User: The target is a DUF982 domain-containing protein from Mesorhizobium alhagi.

Target sequence: MVKLEDGIFDQAVKVQGARPGQVQHIGSARKAAEWLLNKWPLKIDTAKARAARKACLEVLEGQRKAAAARQAFRDAAEEAGILIGDDNPPTPKPMMRKT

Starting binder: SPPPGEERRTADLDVVRKDGTRVRLRLTVVAMPGEPDAAERAKRKIAEAAARLGVDASDLYIMARILLHGAVKHFDVDIEPLN

Computed backbone of the complex, before any changes:
Amino acid sequence: MVKLEDGIFDQAVKVQGARPGQVQHIGSARKAAEWLLNKWPLKIDTAKARAARKACLEVLEGQRKAAAARQAFRDAAEEAGILIGDDNPPTPKPMMRKT
Amino acid sequence: SPPPGEERRTADLDVVRKDGTRVRLRLTVVAMPGEPDAAERAKRKIAEAAARLGVDASDLYIMARILLHGAVKHFDVDIEPLN
Repeated sequence: MVKLEDGIFDQAVKVQGARPGQVQHIGSARKAAEWLLNKWPLKIDTAKARAARKACLEVLEGQRKAAAARQAFRDAAEEAGILIGDDNPPTPKPMMRKT
Repeated sequence: SPPPGEERRTADLDVVRKDGTRVRLRLTVVAMPGEPDAAERAKRKIAEAAARLGVDASDLYIMARILLHGAVKHFDVDIEPLN
């Protein structure tokens, strides 16, 4: 039985959600591809957005490793100004344990 | 969304033409399970639209495939330029 995988990332890419302060965890090439078409804050066809769409599809087809789509999506999200991560961390948490 | 077979997915996209100008277009896809010729028809329709619009056919095909989650190669497609 042939089954297409979602292209699970070993580490999710965090992006700004629809509401202020909302963080979305994009954990797969499938979810990244959906984000690039349906929820992308810039519906502008840029080279990085095109590269991310291509990489996501190639992963979904089983032709590339999920990490390639993760990197391409991260680069596109950074260009779009929605990336949340180590290079642009969110507001520091309270002194409670990490979750 | 309704189950596959009757599902219609639509996206309004700004796409850069080969000459560097932009065109806004509406991309509509419908999964066609059990239609063996649908994959080649979709590719032909996309190639024809890409030629008319001056857009890279592979980019347009990738966008259509993503609209159906990359899981479906047998689909119908409609591409409509918008103002």

All structures and outcomes here are computed predictions, untested by experiment. What does Val15Asn/Arg22Ala do to the binder?

Reply: It ranks about level with the starting design, which stays the reference. Both strand residues lose only glancing contacts, Val15 with the target's Asp45 and Arg22 with its Ile44, so they probably contribute little.

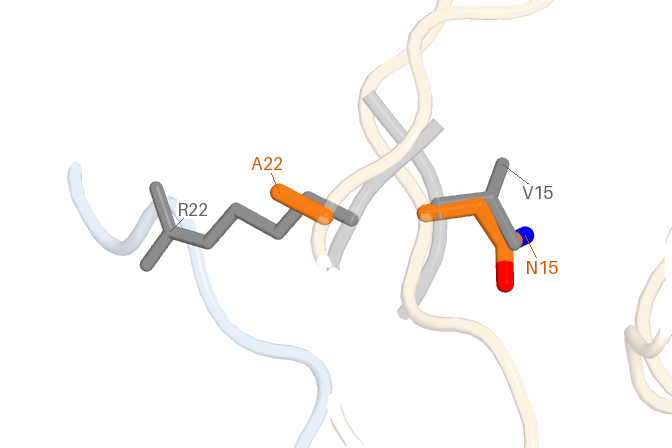
Val15Asn/Arg22Ala is overlaid with old side chains gray and new ones orange; target residues, blue in other close-ups, are too distant to appear. Here and below, any dashes link polar atoms that lie close in one sampled model; the discussion ignores those that don't recur across predictions.

User: What about Arg9Tyr/Arg22Lys?

Reply: This candidate is a poorer predicted binder, with no reliable placement. The original arginines only graze the target's Asn38 and Ile44, so their contacts don't explain the drop.

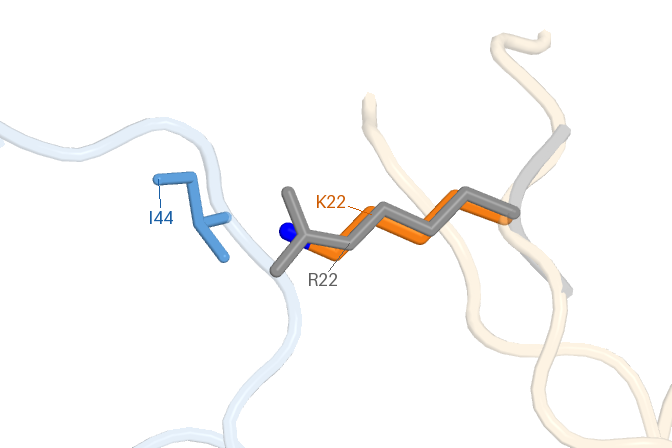
Arg22Lys is shown on the earlier pose beside target Ile44.

User: And Ile62Trp/Ile66Leu, in the second helix?

Reply: It ranks lower. In the reference, Ile62 rests against the target's Arg53, Lys54 and Leu57, and Ile66 against its Ala33, Leu37 and Arg53. The candidate's docking is uncertain, perhaps because tryptophan is too bulky here.

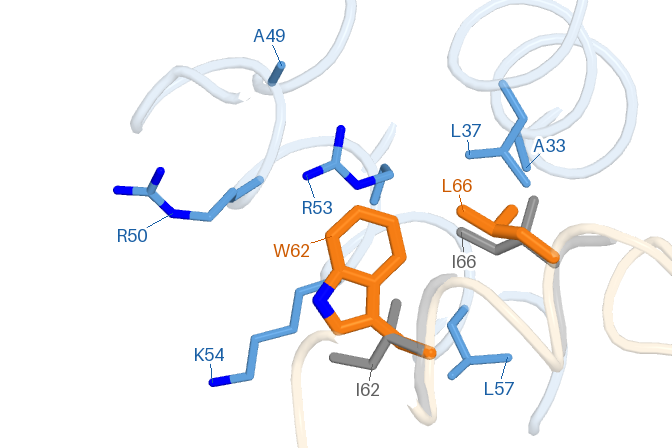
Ile62Trp/Ile66Leu is shown on the earlier pose near target Leu37, Arg53 and Leu57.

User: How does Asp59Leu/Ile66Ala fare?

Reply: By the model, it is much less likely to bind, and no clear arrangement emerges. Alanine may leave Ile66's hydrophobic site underfilled, while leucine removes a negative charge beside the target's Arg50.

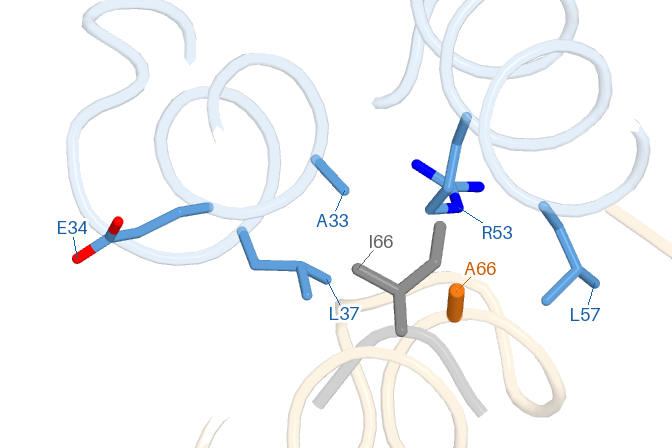
Ile66Ala appears with target Ala33, Leu37, Arg53 and Leu57.

User: What happens with Ile62Val/Ala71Phe?

Reply: This is a better predicted binder and becomes the reference. Val62 keeps isoleucine's partners, and Ile66 gains the target's Leu57. In the binder's loop, Ala71 only brushes target Leu4, whereas Phe71 lies against target Leu60. Added hydrophobic contact may help, though neither mutation is isolated.

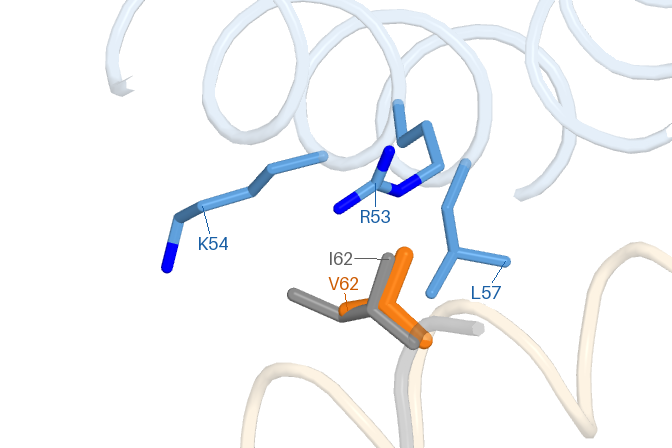
Ile62Val faces target Arg53, Lys54 and Leu57.

User: And Arg9His/Arg22Tyr/Arg65Tyr/Phe71Lys?

Reply: It is far inferior by the score. The binder sits differently, with Tyr22 on the target's Lys43 and Tyr65 on its Leu4 and Leu60. These contacts apparently cannot offset the losses, which include Arg65's salt bridge to target Glu61 and Phe71's packing.

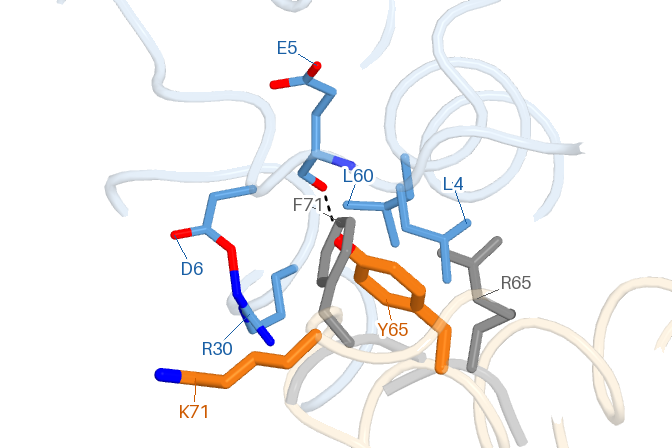
Arg65Tyr/Phe71Lys is overlaid on the new pose near target Leu4, Glu5 and Leu60.

User: What does Ala11Ile/Arg65Glu do?

Reply: It ranks much lower and cannot be placed confidently. Ala11 hardly reaches the target, but Arg65 pairs with its Glu61, so glutamate plausibly turns attraction into repulsion.

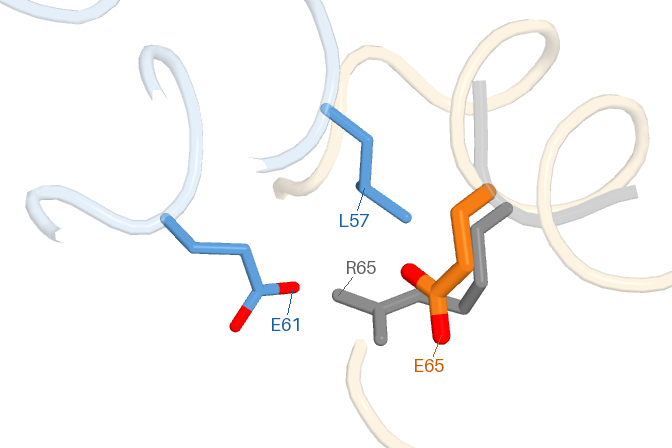
Arg65Glu is shown on the earlier pose beside target Leu57 and Glu61.

User: How about Val62Ile/Val72Ala?

Reply: The model finds it less likely to bind. Position 62 keeps its partners, and loop position 72 has no lasting contact either way. Indirect effects may matter: Ile66 loses the target's Leu57, and Asp59 approaches its similarly charged Asp45.

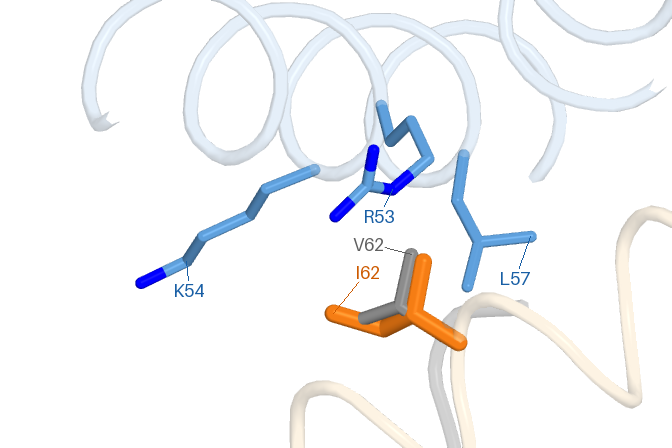
Val62Ile sits beside target Arg53, Lys54 and Leu57.

User: And Met63Glu/Arg65Trp?

Reply: This is a much poorer predicted binder, with uncertain docking. Met63 normally covers the target's Leu37 and Arg53. Burying a charge near that leucine could be costly, and tryptophan cannot reproduce Arg65's salt bridge.

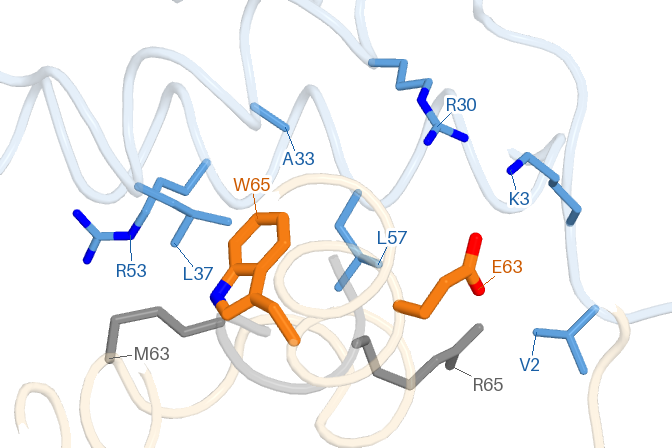
Met63Glu/Arg65Trp appears with target Arg30, Leu37, Arg53 and Leu57.

User: What about His69Gln/Phe71Asp?

Reply: It ranks far lower, without a dependable pose. The reference's His69 hydrogen-bonds to target Lys3 and leans on target Arg30. Those contacts may suffer, and Asp71 would suit the target's nonpolar Leu60 poorly.

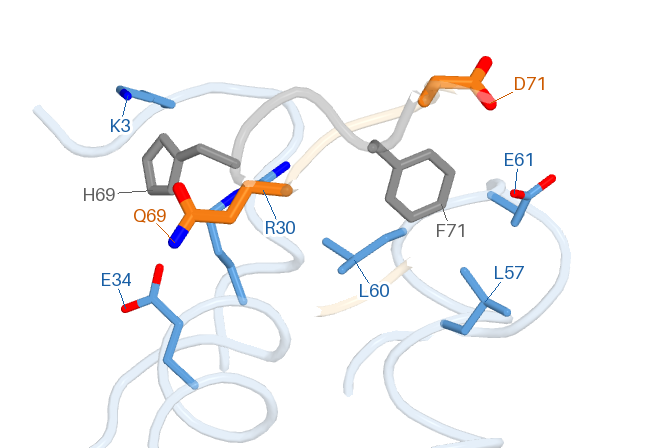
His69Gln/Phe71Asp is shown on the earlier pose near target Lys3, Arg30 and Leu60.

User: How does Arg9Ile/Val16Lys/Arg22Glu/Gly70Gln compare?

Reply: By the score, it is greatly inferior. Lys16 only skims the target's Asp45, where valine packs, and positions 9 and 22 lose faint contacts. Gln70 meets target Glu34, while His69 replaces Phe71 against target Leu60. That loop rearrangement may contribute.

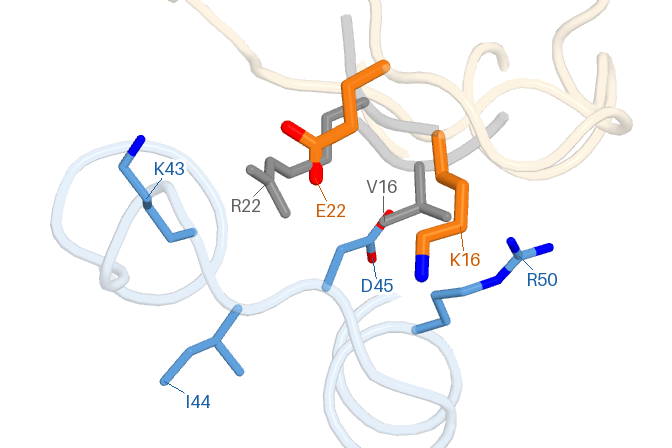
Val16Lys/Arg22Glu appears with target Lys43, Ile44, Asp45 and Arg50.

User: What is the effect of Asp14Tyr/His69Lys/Phe71Tyr/Lys73Arg?

Reply: The result is a much poorer predicted binder, whose position on the target is unclear. In the reference, Asp14 and Lys73 make only faint contacts. Lysine at 69 may be repelled by the target's Lys3 and Arg30, and Tyr71 adds a hydroxyl near target Leu60, but the four mutations' effects cannot be separated.

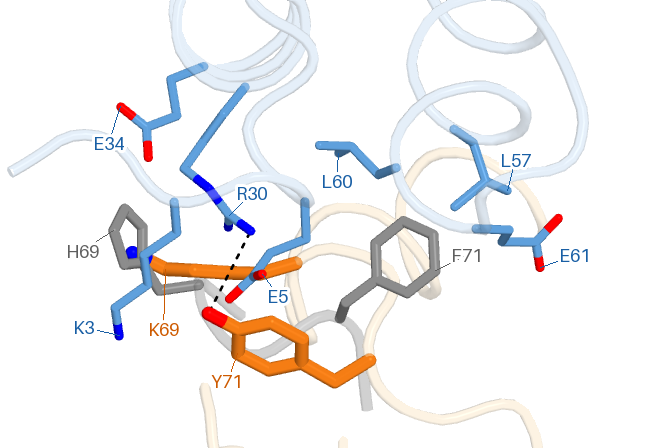
His69Lys/Phe71Tyr appears with target Lys3, Arg30, Leu60 and Glu61.

User: And Ile66Asp/Lys73His?

Reply: Binding is far less likely, by the model, and the placement is unresolved. Lys73 is peripheral, so the likelier cause is aspartate's charge among the target's nonpolar Ala33, Leu37 and Leu57.

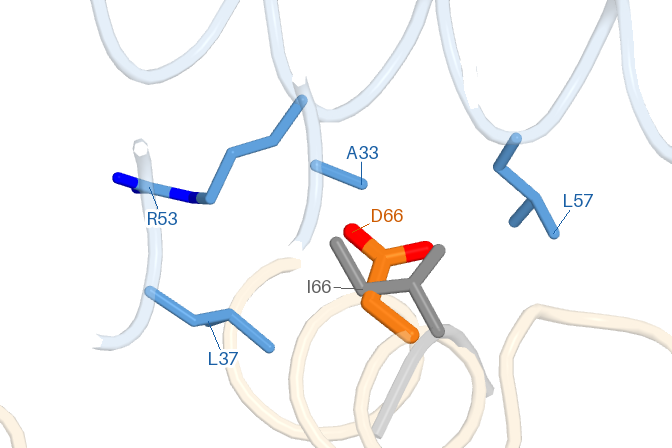
Ile66Asp is shown on the earlier pose near target Ala33, Leu37, Arg53 and Leu57.

User: What comes of Leu13Gln/Val62Ile/Ile66Leu/Phe71Ser?

Reply: It is a far better predicted binder and becomes the reference. On the first strand, Gln13 keeps leucine's packing against target Leu37 and adds a hydrogen bond to its backbone. Leu66 exchanges target Leu37 for Cys56, while Ile62 keeps valine's partners. Ser71 gives up target Leu60, and Asp59 loses a salt bridge to target Arg50. The new bond and repacking may outweigh those losses, but no single mutation can be credited.

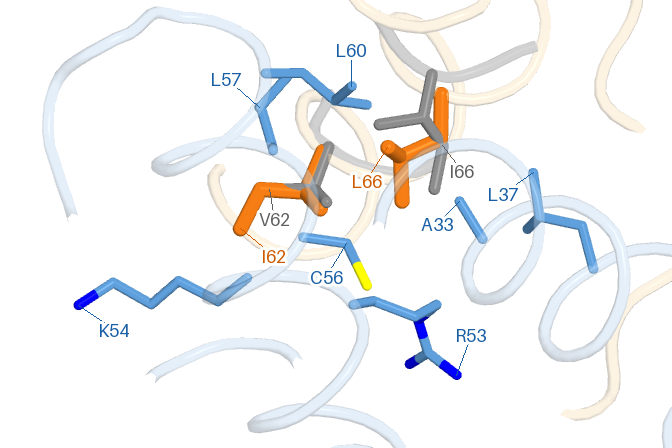
Val62Ile/Ile66Leu faces target Ala33, Arg53, Cys56 and Leu57.

User: What about Asp14Pro/Arg65Tyr?

Reply: This candidate ranks much lower. Pro14 loses aspartate's contact with the target's Lys43 and may distort the strand. Tyr65 offers target Glu61 a hydrogen bond in place of the salt bridge. The binder shifts, pulling Met63 off target Leu37 and Arg53.

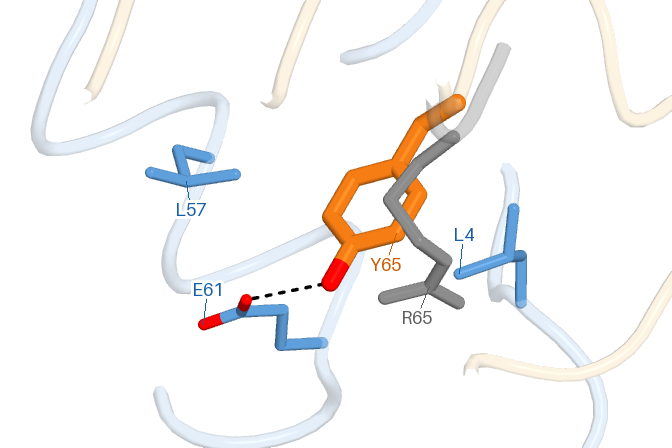
Arg65Tyr is overlaid on the new pose near target Leu4, Leu57 and Glu61.

User: And Arg65Tyr/Leu66Phe?

Reply: It is far inferior by the score and lacks a convincing pose. Tyrosine removes the charge facing target Glu61, and phenylalanine may crowd Leu66's site beside target Ala33 and Cys56.

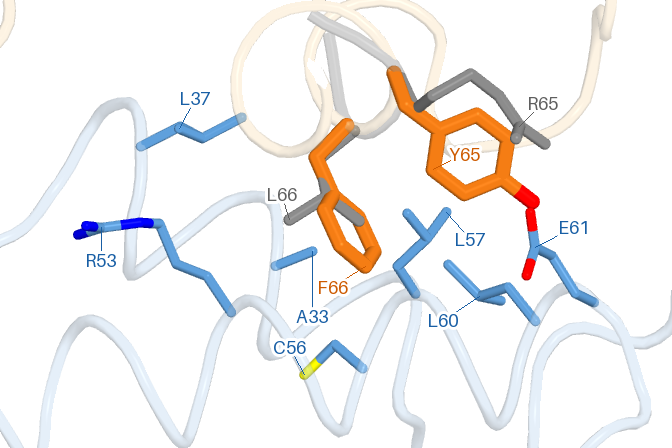
Arg65Tyr/Leu66Phe is shown on the earlier pose near target Ala33, Cys56 and Glu61.

User: How does Val16Ser/Ile62Thr do?

Reply: Its rank is essentially unchanged, so the reference stays. Position 16 still grazes the target's Asp45. Thr62 keeps target Arg53 and Leu57 but loses Lys54, while Asp59 regains its salt bridge to target Arg50, possibly compensating.

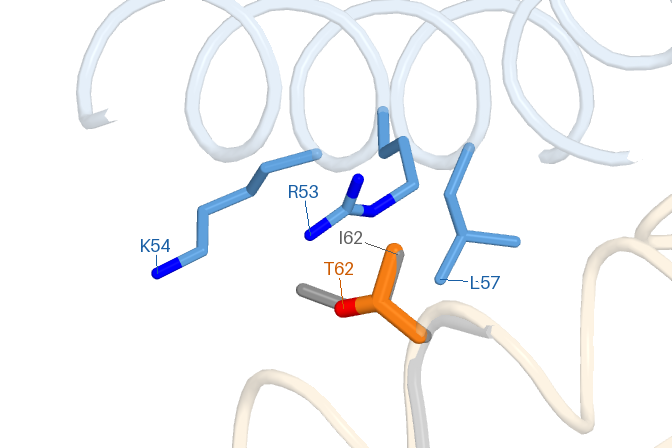
Ile62Thr sits beside target Arg53, Lys54 and Leu57.

User: And Gln13Met/Val15Tyr/Val16Thr/Arg22Lys?

Reply: It is a poorer predicted binder. Methionine cannot make Gln13's hydrogen bond to target Leu37, and Lys22 loses arginine's packing on target Ile44; either loss could matter. Positions 15 and 16 remain marginal, and Asp56 gains contact with target Arg50.

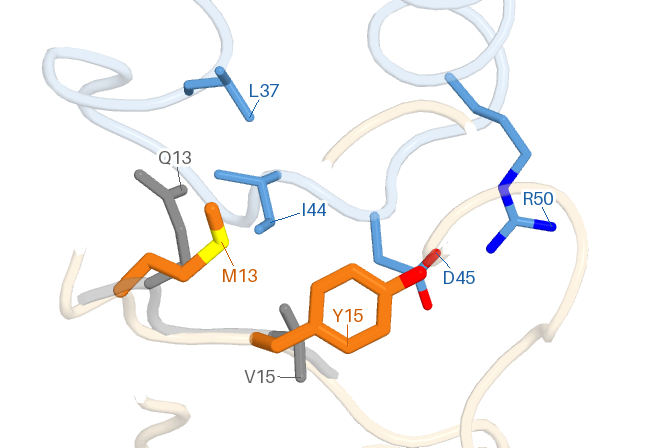
Gln13Met/Val15Tyr is overlaid on the new pose near target Leu37, Ile44, Asp45 and Arg50.

User: Which design is best overall, and what does this target want?

Reply: The best carries Leu13Gln/Ile66Leu/Ala71Ser relative to the start, with position 62 back at isoleucine. It ranks far higher than the start, and its interface is confidently predicted.

Final binder: SPPPGEERRTADQDVVRKDGTRVRLRLTVVAMPGEPDAAERAKRKIAEAAARLGVDASDLYIMARLLLHGSVKHFDVDIEPLN

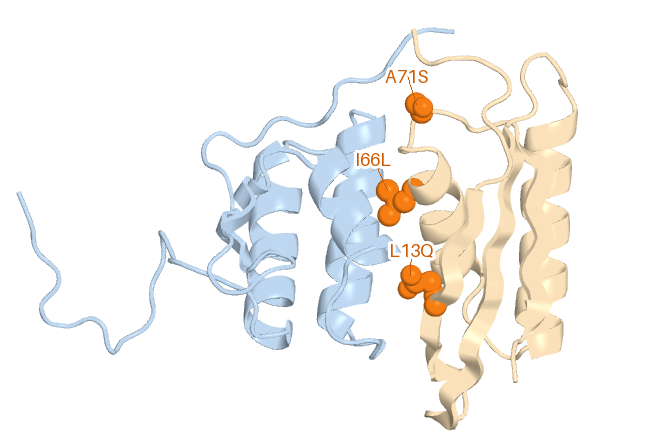
The final complex shows the target in pale blue and the binder in pale orange, with side chains changed from the start as orange spheres.

The predictions favor a binder helix that lays hydrophobic side chains at 62, 63, 66 and 67 across the target's Ala33, Leu37, Arg53, Cys56 and Leu57. Position 66 suits leucine or isoleucine, while 62 accepts isoleucine, valine or threonine. Around this core, they favor Arg65 pairing with target Glu61 and Gln13 bonding to the backbone of target Leu37. At the edges, the binder's Asp14, Arg22 and His69 meet the target's Lys43, Ile44 and Arg30, respectively, and position 71 need not make contact.

They disfavor replacing Arg65, putting acidic residues at 63 or 66, shrinking 66 to alanine, or placing large aromatics at 62 or 66. Because every candidate combines mutations, each of these preferences remains an inference.